Q: The target is an SRPBCC domain-containing protein from Cytophagales, with this sequence: MKLQYDMKKIRTEILIPAAVDQVWEVLLNTSEYPTWNPFIRRFEGDIEKNKKVKISINPPGGSRMNFSPTIIKKENNRELRWLGKLGISGLFDGEHYFILEEVSPAETRLIHGENFSGLLVPFIGLEKTEEGFKLMNEAIKKRFTNGIA

The starting design is a 73-residue minibinder: EELSKEEEERERLAQYFFIMEMMKKALEYFEKKQKANDPNVDPEEVADRIKNLKKKMAEFEAQMREFIEEILQ

The two are predicted to dock like this:
Amino acid sequence: MKLQYDMKKIRTEILIPAAVDQVWEVLLNTSEYPTWNPFIRRFEGDIEKNKKVKISINPPGGSRMNFSPTIIKKENNRELRWLGKLGISGLFDGEHYFILEEVSPAETRLIHGENFSGLLVPFIGLEKTEEGFKLMNEAIKKRFTNGIA
Amino acid sequence: EELSKEEEERERLAQYFFIMEMMKKALEYFEKKQKANDPNVDPEEVADRIKNLKKKMAEFEAQMREFIEEILQ
């Protein structure tokens, strides 16, 4: 095994019965995250390219973790992406992304993932983090299916 | 819900300890690999990872010491 910097990826997706601009509005309304988002518990700051934001996450069964990532891409109705680090750069760096694809006028595919790199990547399990992504995806979907159950 | 300054400091300390434990775990792993002389692993690459990790640990410990001194004033 050749030991370059290790990289790992999370990629999840879900179909949401809503128009793409409706899903985008939920993603950007970060002041409401504490009321519905089981994974990203706090999201503060200006969501614009090159701005730092403050994010708190709670992986299932884990402790709260705090980050100050930089927004590296914001394409309205299409993509939100940020780059964060755990501790100092090069230990466990994460490029977190949301991509929206219009399936129909009333159905959106959300692709939610993260690219990890750094010295600690082989030693940090991602199973609970990936589960957290999926919980968030389902919670977003539930905001558009409320009242059916 | 807003976090108080004290709550944010406590959470930052807890996160620091988590990161330190992960770095210690990684260092133990690479040092074991180096000691075992695994023929399937480049020994210079393992040595570089140990060196880089020790440097990162020292940098991070300095940051924590600085933070602790700040909150203890």

How does it sit?

A: Its first helix runs from target Arg64 and Asn66 across a hydrophobic patch of Leu86, Leu91, Leu120, Phe123 and Ile124. Its second meets the target's N-terminus, Leu119 and the loop around Ile88. All structures and effects here are computed, with no experimental confirmation. Each mutant is compared with its parent, the best binder so far.

Q: Binder Glu11 forms a salt bridge with target Arg64, and Val41 touches target Leu3. What do p.Glu11Gln and p.Val41Trp do to predicted affinity?

A: Nothing meaningful. Gln11 only grazes target Arg64 and Asn66, and Trp41 finds no steady partner, so neither original contact seems essential.

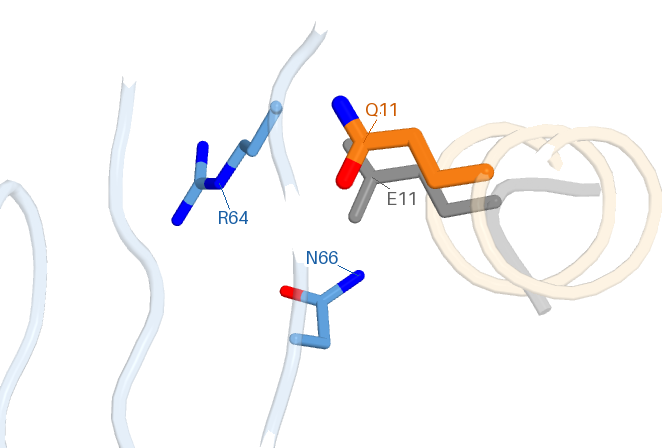
The change p.Glu11Gln near target Arg64 and Asn66, with the old side chain gray, the new one orange and target residues blue. Only one of the repeated predictions is pictured each time, with dashes for its possible hydrogen bonds; the discussion ignores those that don't recur across predictions.

Q: Next come p.Ala26Ser, p.Asn40Met, p.Val41Trp and p.Lys56Val. Ala26 rests on target Phe123, Asn40 bonds backbone to backbone with target Met1, and Lys56 lies against target Ile88 and Leu91 while hydrogen-bonding to the Ser89 backbone. Is my colleague right to expect poorer binding?

A: Yes, far poorer in the prediction, with no reliable pose. Valine cannot make lysine's hydrogen bond, but no single change can be blamed.

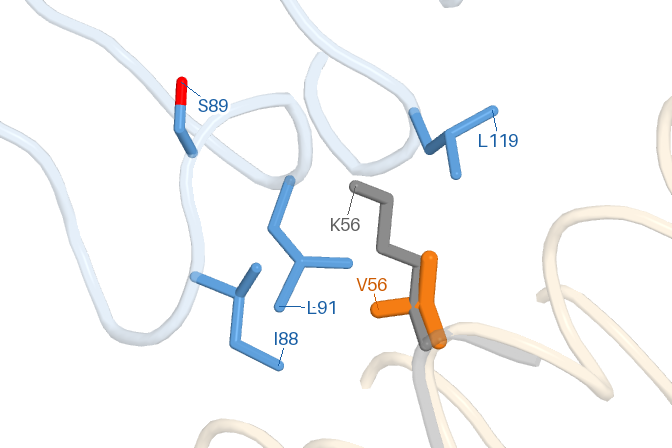
The change p.Lys56Val near target Ile88, Ser89, Leu91 and Leu119.

Q: Binder Glu6 has no steady contact, and Asn40 has that backbone bond. Do p.Glu6Ala and p.Asn40Lys strengthen binding?

A: No, predicted binding stays about the same. Neither new residue engages the target, suggesting the bond to its Met1 is dispensable.

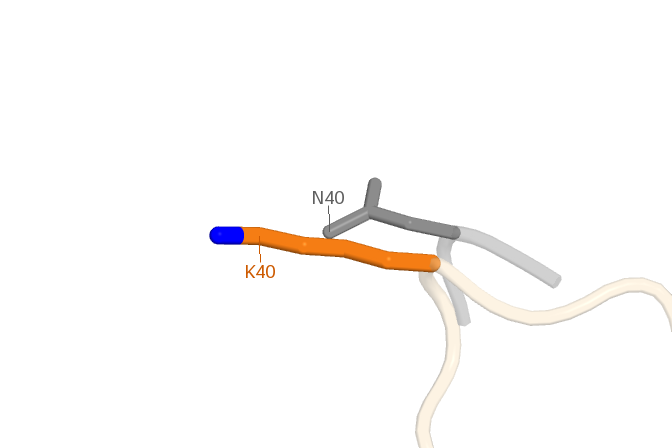
The change p.Asn40Lys, with no target residue close enough to draw.

Q: Binder Leu3 grazes target Arg42 and Arg64, Arg49 holds target Leu3, Gln4 and Asp6, and Lys56 and Glu59 both touch target Ile88. Should the combination of p.Leu3Arg, p.Arg49Pro, p.Lys56Thr and p.Glu59Ile be avoided?

A: Yes, predicted binding drops sharply. Binder Arg3 brings positive charge near two target arginines, Pro49 gives up a salt bridge and may strain its helix, and Thr56 and Ile59 largely let go of the target's Ile88 loop. Any of these could contribute.

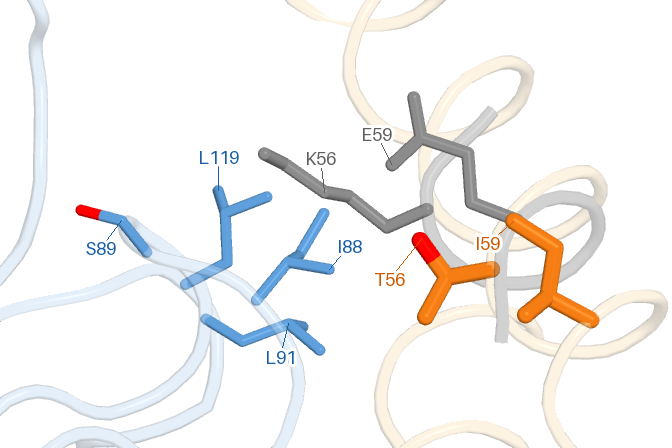
The changes p.Lys56Thr and p.Glu59Ile near target Ile88, Ser89, Leu91 and Leu119.

Q: Binder Leu3 is peripheral, and Asn52 leans on target Leu119. True or false: p.Leu3Asp with p.Asn52Ile would cost some binding.

A: False; predicted binding is retained. Asp3 finds no steady partner. Ile52 moves onto target Leu3 while binder Lys56 picks up Leu119, perhaps an even trade.

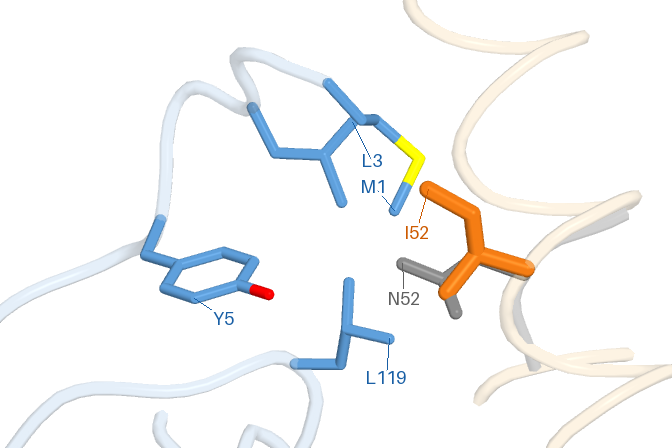
The change p.Asn52Ile near target Met1, Leu3, Tyr5 and Leu119.

Q: Binder Gln15 bonds to the target's Asn66 backbone and, like Ile19, touches its Leu86. Tyr29 meets target Phe123, and Phe60 target Gly87. Would p.Gln15Tyr, p.Ile19Gln, p.Tyr29Val and p.Phe60Tyr strengthen the grip?

A: No, the predicted grip is much weaker, and no dependable pose emerges. Polar Gln19 may suit the hydrophobic patch poorly, though four contacts are disturbed at once.

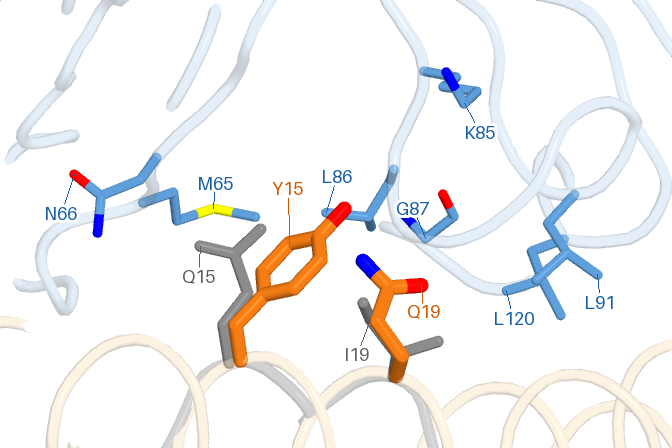
The changes p.Ile19Gln and p.Gln15Tyr laid onto the parent's pose, near target Met65, Asn66, Leu86 and Leu91.

Q: What does p.Glu11Arg alone do, replacing the salt-bridge partner of target Arg64?

A: It lowers predicted affinity. Arg11 still lies against Arg64, and several contacts with target Leu3 fade. Since neutral glutamine is tolerated here, repulsion is a likelier cause than the missing bridge.

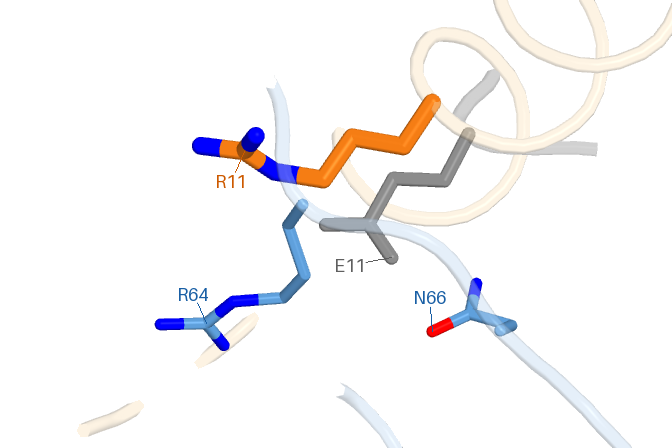
The change p.Glu11Arg near target Arg64 and Asn66.

Q: Binder Met23 touches target Leu91 and Leu120, while Arg49, Lys56 and Glu59 hold the target's N-terminus and Ile88 loop. Do p.Met23Leu, p.Arg49Lys, p.Lys56Arg and p.Glu59Leu bind more poorly together, as my colleague thinks?

A: Yes, the predicted loss is large. Lys49 keeps the bridge to target Asp6 but no backbone bonds, Leu23 keeps only target Leu120, and neither Arg56 nor Leu59 holds target Ile88. Modest losses may add up, even with charges preserved at 49 and 56.

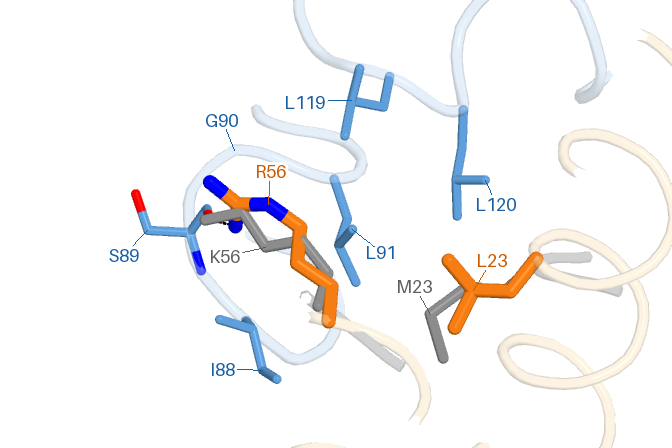
The changes p.Lys56Arg and p.Met23Leu near target Ile88, Ser89, Leu91 and Leu120.

Q: Binder Ile19, Phe30, Glu45 and Asn52 touch target Leu86, Phe123, Leu3 and Leu119, respectively. Do p.Ile19Leu, p.Phe30Val, p.Glu45Asn and p.Asn52Ile strengthen binding?

A: No, predicted binding weakens. Leu19 and Ile52 keep their partners, but Val30 loses target Phe123 and Asn45 loses the bond to the target's Leu3 backbone. Those shorter side chains are plausible causes.

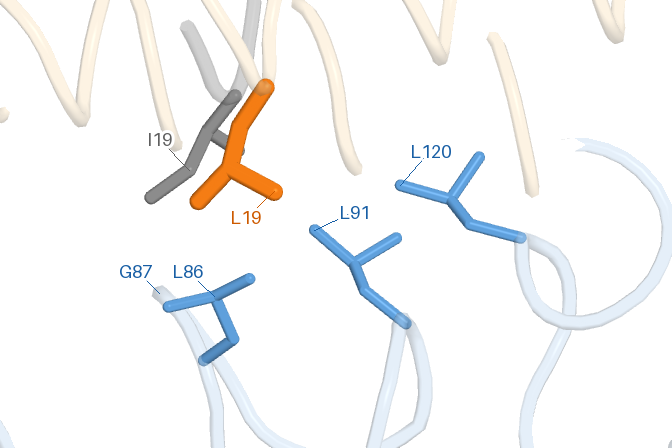
The change p.Ile19Leu near target Leu86, Gly87, Leu91 and Leu120.

Q: Binder Gln15 touches target Asn66 and Leu86. Should p.Gln15Asn be avoided?

A: Yes, predicted binding drops. Asn15 keeps the hydrogen bond to Asn66 but no longer packs against Leu86. Glutamine's extra carbon probably lets it bond and pack at once.

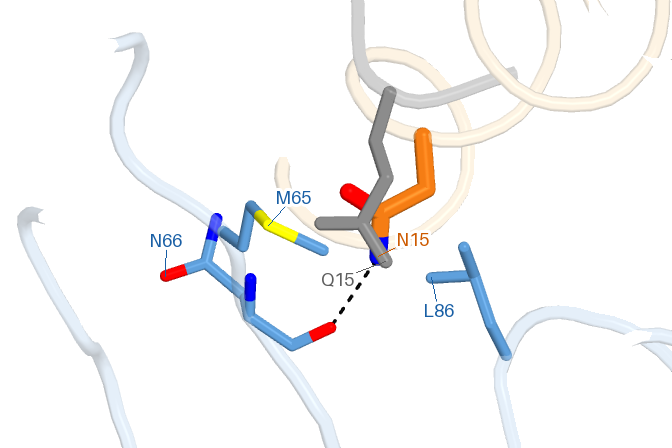
The change p.Gln15Asn near target Met65, Asn66 and Leu86.

Q: Binder Glu8 and Gln63 graze target Arg42 and Ile88, respectively. Met22 covers target Leu120 and Ile124, and Ala26 target Phe123. True or false: p.Glu8Ile, p.Met22Phe, p.Ala26Gly and p.Gln63Met would cost binding.

A: True, much predicted binding is lost. Ile8 has no partner and Met63 gains target Ile88. Phe22 trades target Leu120 for Phe123, which Gly26 hardly reaches. Bulk at 22 or helix-loosening glycine might unsettle this patch.

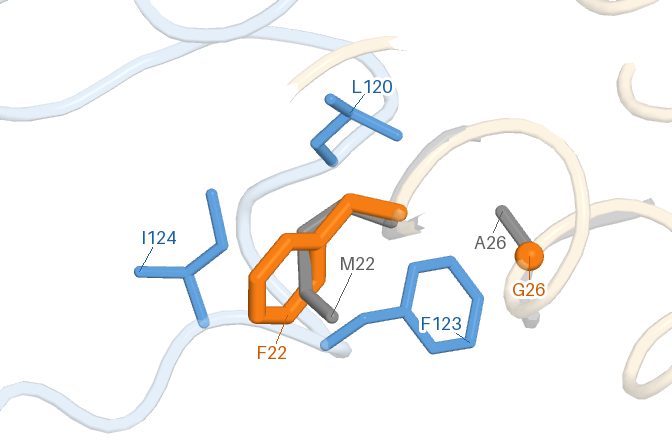
The changes p.Met22Phe and p.Ala26Gly near target Leu120, Phe123 and Ile124.

Q: With binder Ala26 against target Phe123 and Lys56 on the target's Ile88 loop, would p.Ala26Gln and p.Lys56Arg strengthen the grip?

A: No, the predicted grip weakens greatly, and the binder docks differently. Gln26 bonds to the backbone of target Gly125, and Arg56 lands on target Leu120 and Phe123. One or both may be too large for the original fit.

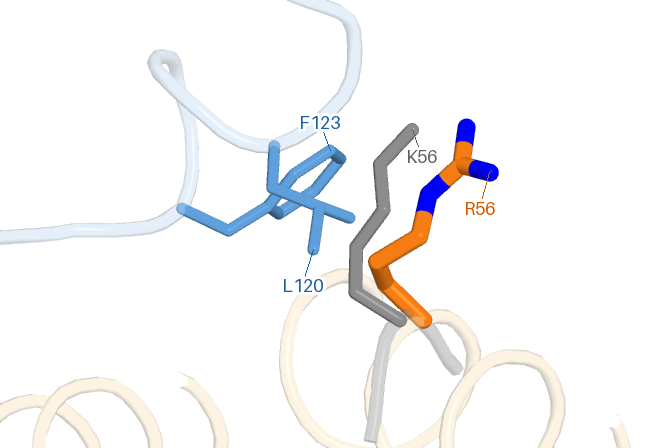
The change p.Lys56Arg near target Leu120 and Phe123, with the parent laid onto the new pose.

Q: Binder Glu11 still pairs with target Arg64. What does p.Glu11Ile do to affinity?

A: It raises predicted affinity, and this mutant becomes the parent. Ile11 packs against target Arg64, Met65 and Asn66, while binder Gln15 shifts from target Leu86 to Met65. Broader nonpolar contact apparently outweighs the salt bridge.

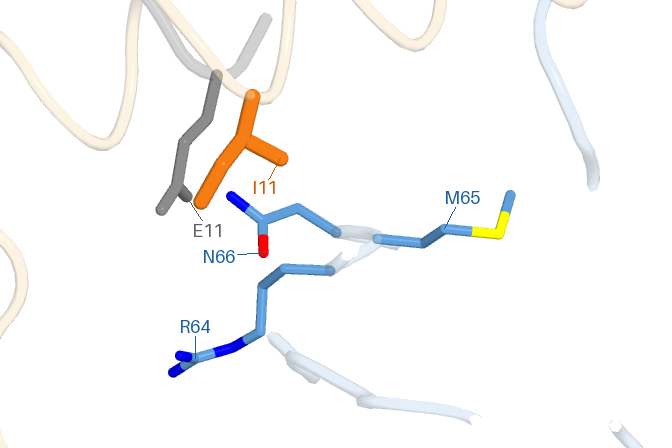
The change p.Glu11Ile near target Arg64, Met65 and Asn66.

Q: Binder Ile11 spans those three residues, and Glu45 now only brushes target Leu3. My colleague expects poorer binding from p.Ile11Met with p.Glu45Arg. Is that so?

A: Yes, the prediction agrees. Met11 touches only target Arg64, and Arg45 has no steady contact. Flexible methionine may fit less snugly than branched isoleucine, though the charge reversal could also matter.

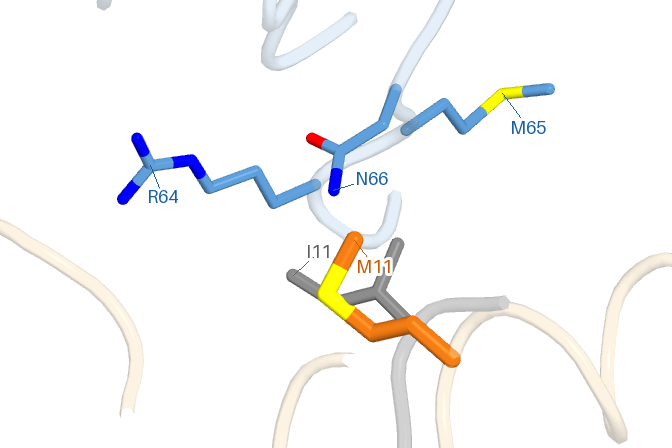
The change p.Ile11Met near target Arg64, Met65 and Asn66.

Q: Binder Met23 touches target Leu91 and Leu120, and Phe60 target Gly87 and Ile88. Do p.Met23Ala and p.Phe60Val strengthen binding?

A: Yes, predicted binding strengthens, and both changes carry forward. Ala23 only skims target Leu120, and Val60 keeps Ile88. The contacts shrink, so they do not explain the gain.

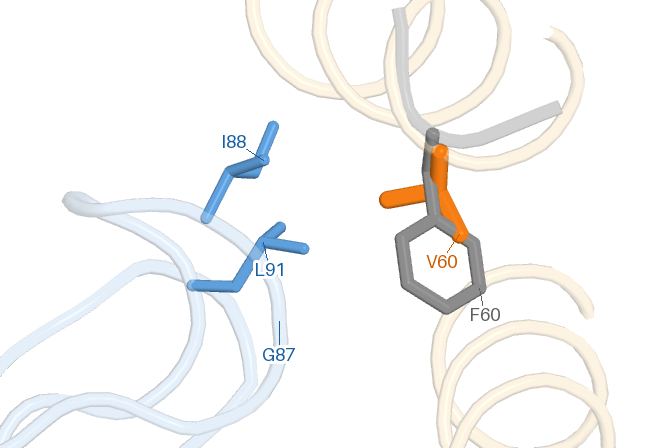
The change p.Phe60Val near target Gly87, Ile88 and Leu91.

Q: Binder Glu1 pairs with target Arg41, Met22 now touches target Ile124, Lys33 has no partner, and Glu59 meets target Ile88. Should p.Glu1Asp, p.Met22Thr, p.Lys33Leu and p.Glu59Leu be avoided?

A: No, together they boost predicted binding and give the next parent. Asp1 bridges to target Arg64 and bonds through its backbone to Arg42. Thr22 touches target Leu120, Phe123 and Ile124, Leu59 keeps Ile88, and Leu33 stays free. Binder Arg49 and Lys56 also gain target Leu119. Closer packing may help, but no change can take sole credit.

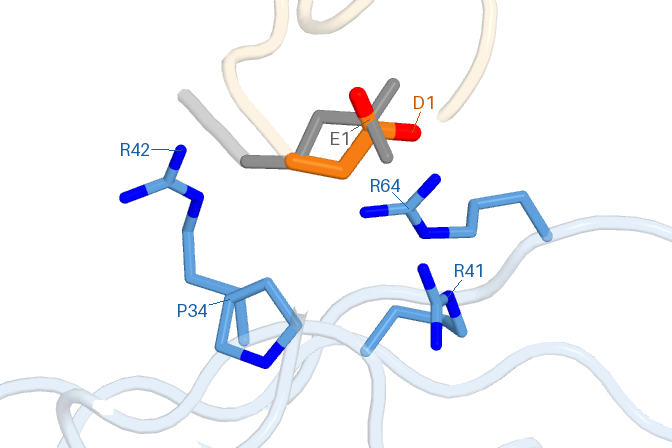
The change p.Glu1Asp near target Pro34, Arg41, Arg42 and Arg64.

Q: Binder Phe30 rests on target Phe123. True or false: p.Phe30Tyr would cost binding.

A: False; predicted binding holds level, and the parent stays. Tyr30 keeps the same contact, so the hydroxyl seems to add little.

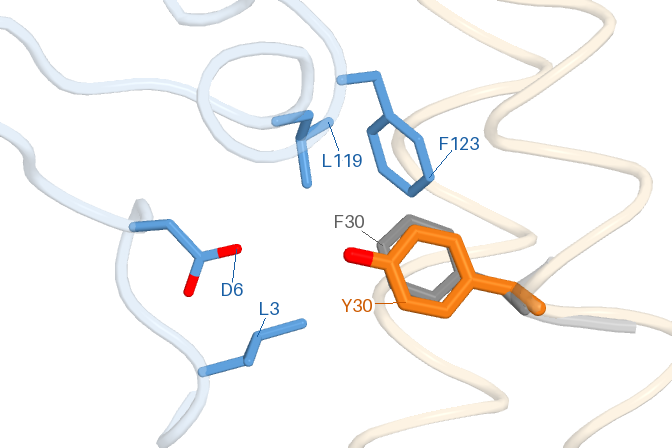
The change p.Phe30Tyr near target Leu3, Asp6, Leu119 and Phe123.

Q: Which design is best overall?

A: The one carrying p.Glu1Asp, p.Glu11Ile, p.Met22Thr, p.Met23Ala, p.Lys33Leu, p.Glu59Leu and p.Phe60Val. It is predicted to bind far better than the start, with a confidently modelled interface.

Its sequence is: DELSKEEEERIRLAQYFFIMETAKKALEYFEKLQKANDPNVDPEEVADRIKNLKKKMALVEAQMREFIEEILQ

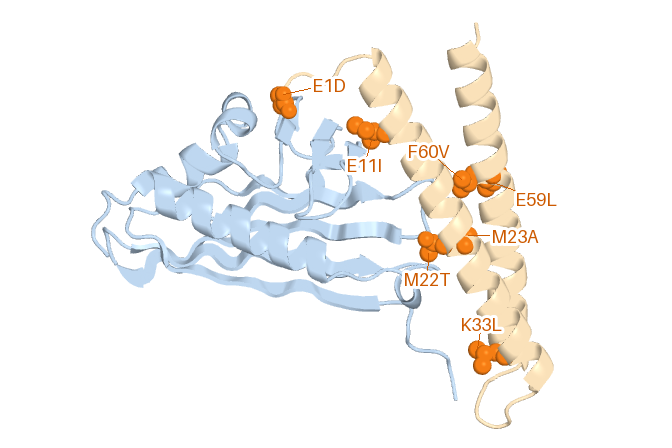
The final complex, with the target pale blue, the binder pale orange and side chains that differ from the start as orange spheres.

Q: What does this target want from a binder?

A: The predictions favor mostly nonpolar packing, anchored by backbone hydrogen bonds. Single changes support isoleucine at binder position 11 against target Arg64, Met65 and Asn66, glutamine's reach at 15, and either phenylalanine or tyrosine at 30 against target Phe123.

The rest is less certain, resting on combined changes and modelled contacts. Binder Phe18 and Ile19 cover target Leu86, while compact Thr22 and Ala26 join Tyr29 around target Phe123. Small residues suit 23 and 60, and Leu59 and Val60 flank target Ile88. Binder Lys56 bonds to the target's Ser89 backbone, Arg49 pairs with its Asp6, and an acidic binder N-terminus complements its Arg42 and Arg64.

The predictions disfavor positive charge near target Arg64 and a shorter side chain at binder position 15. They also counsel caution with Ala26, Arg49 and Lys56, since every mutant replacing one of them fares far worse, though always alongside other changes.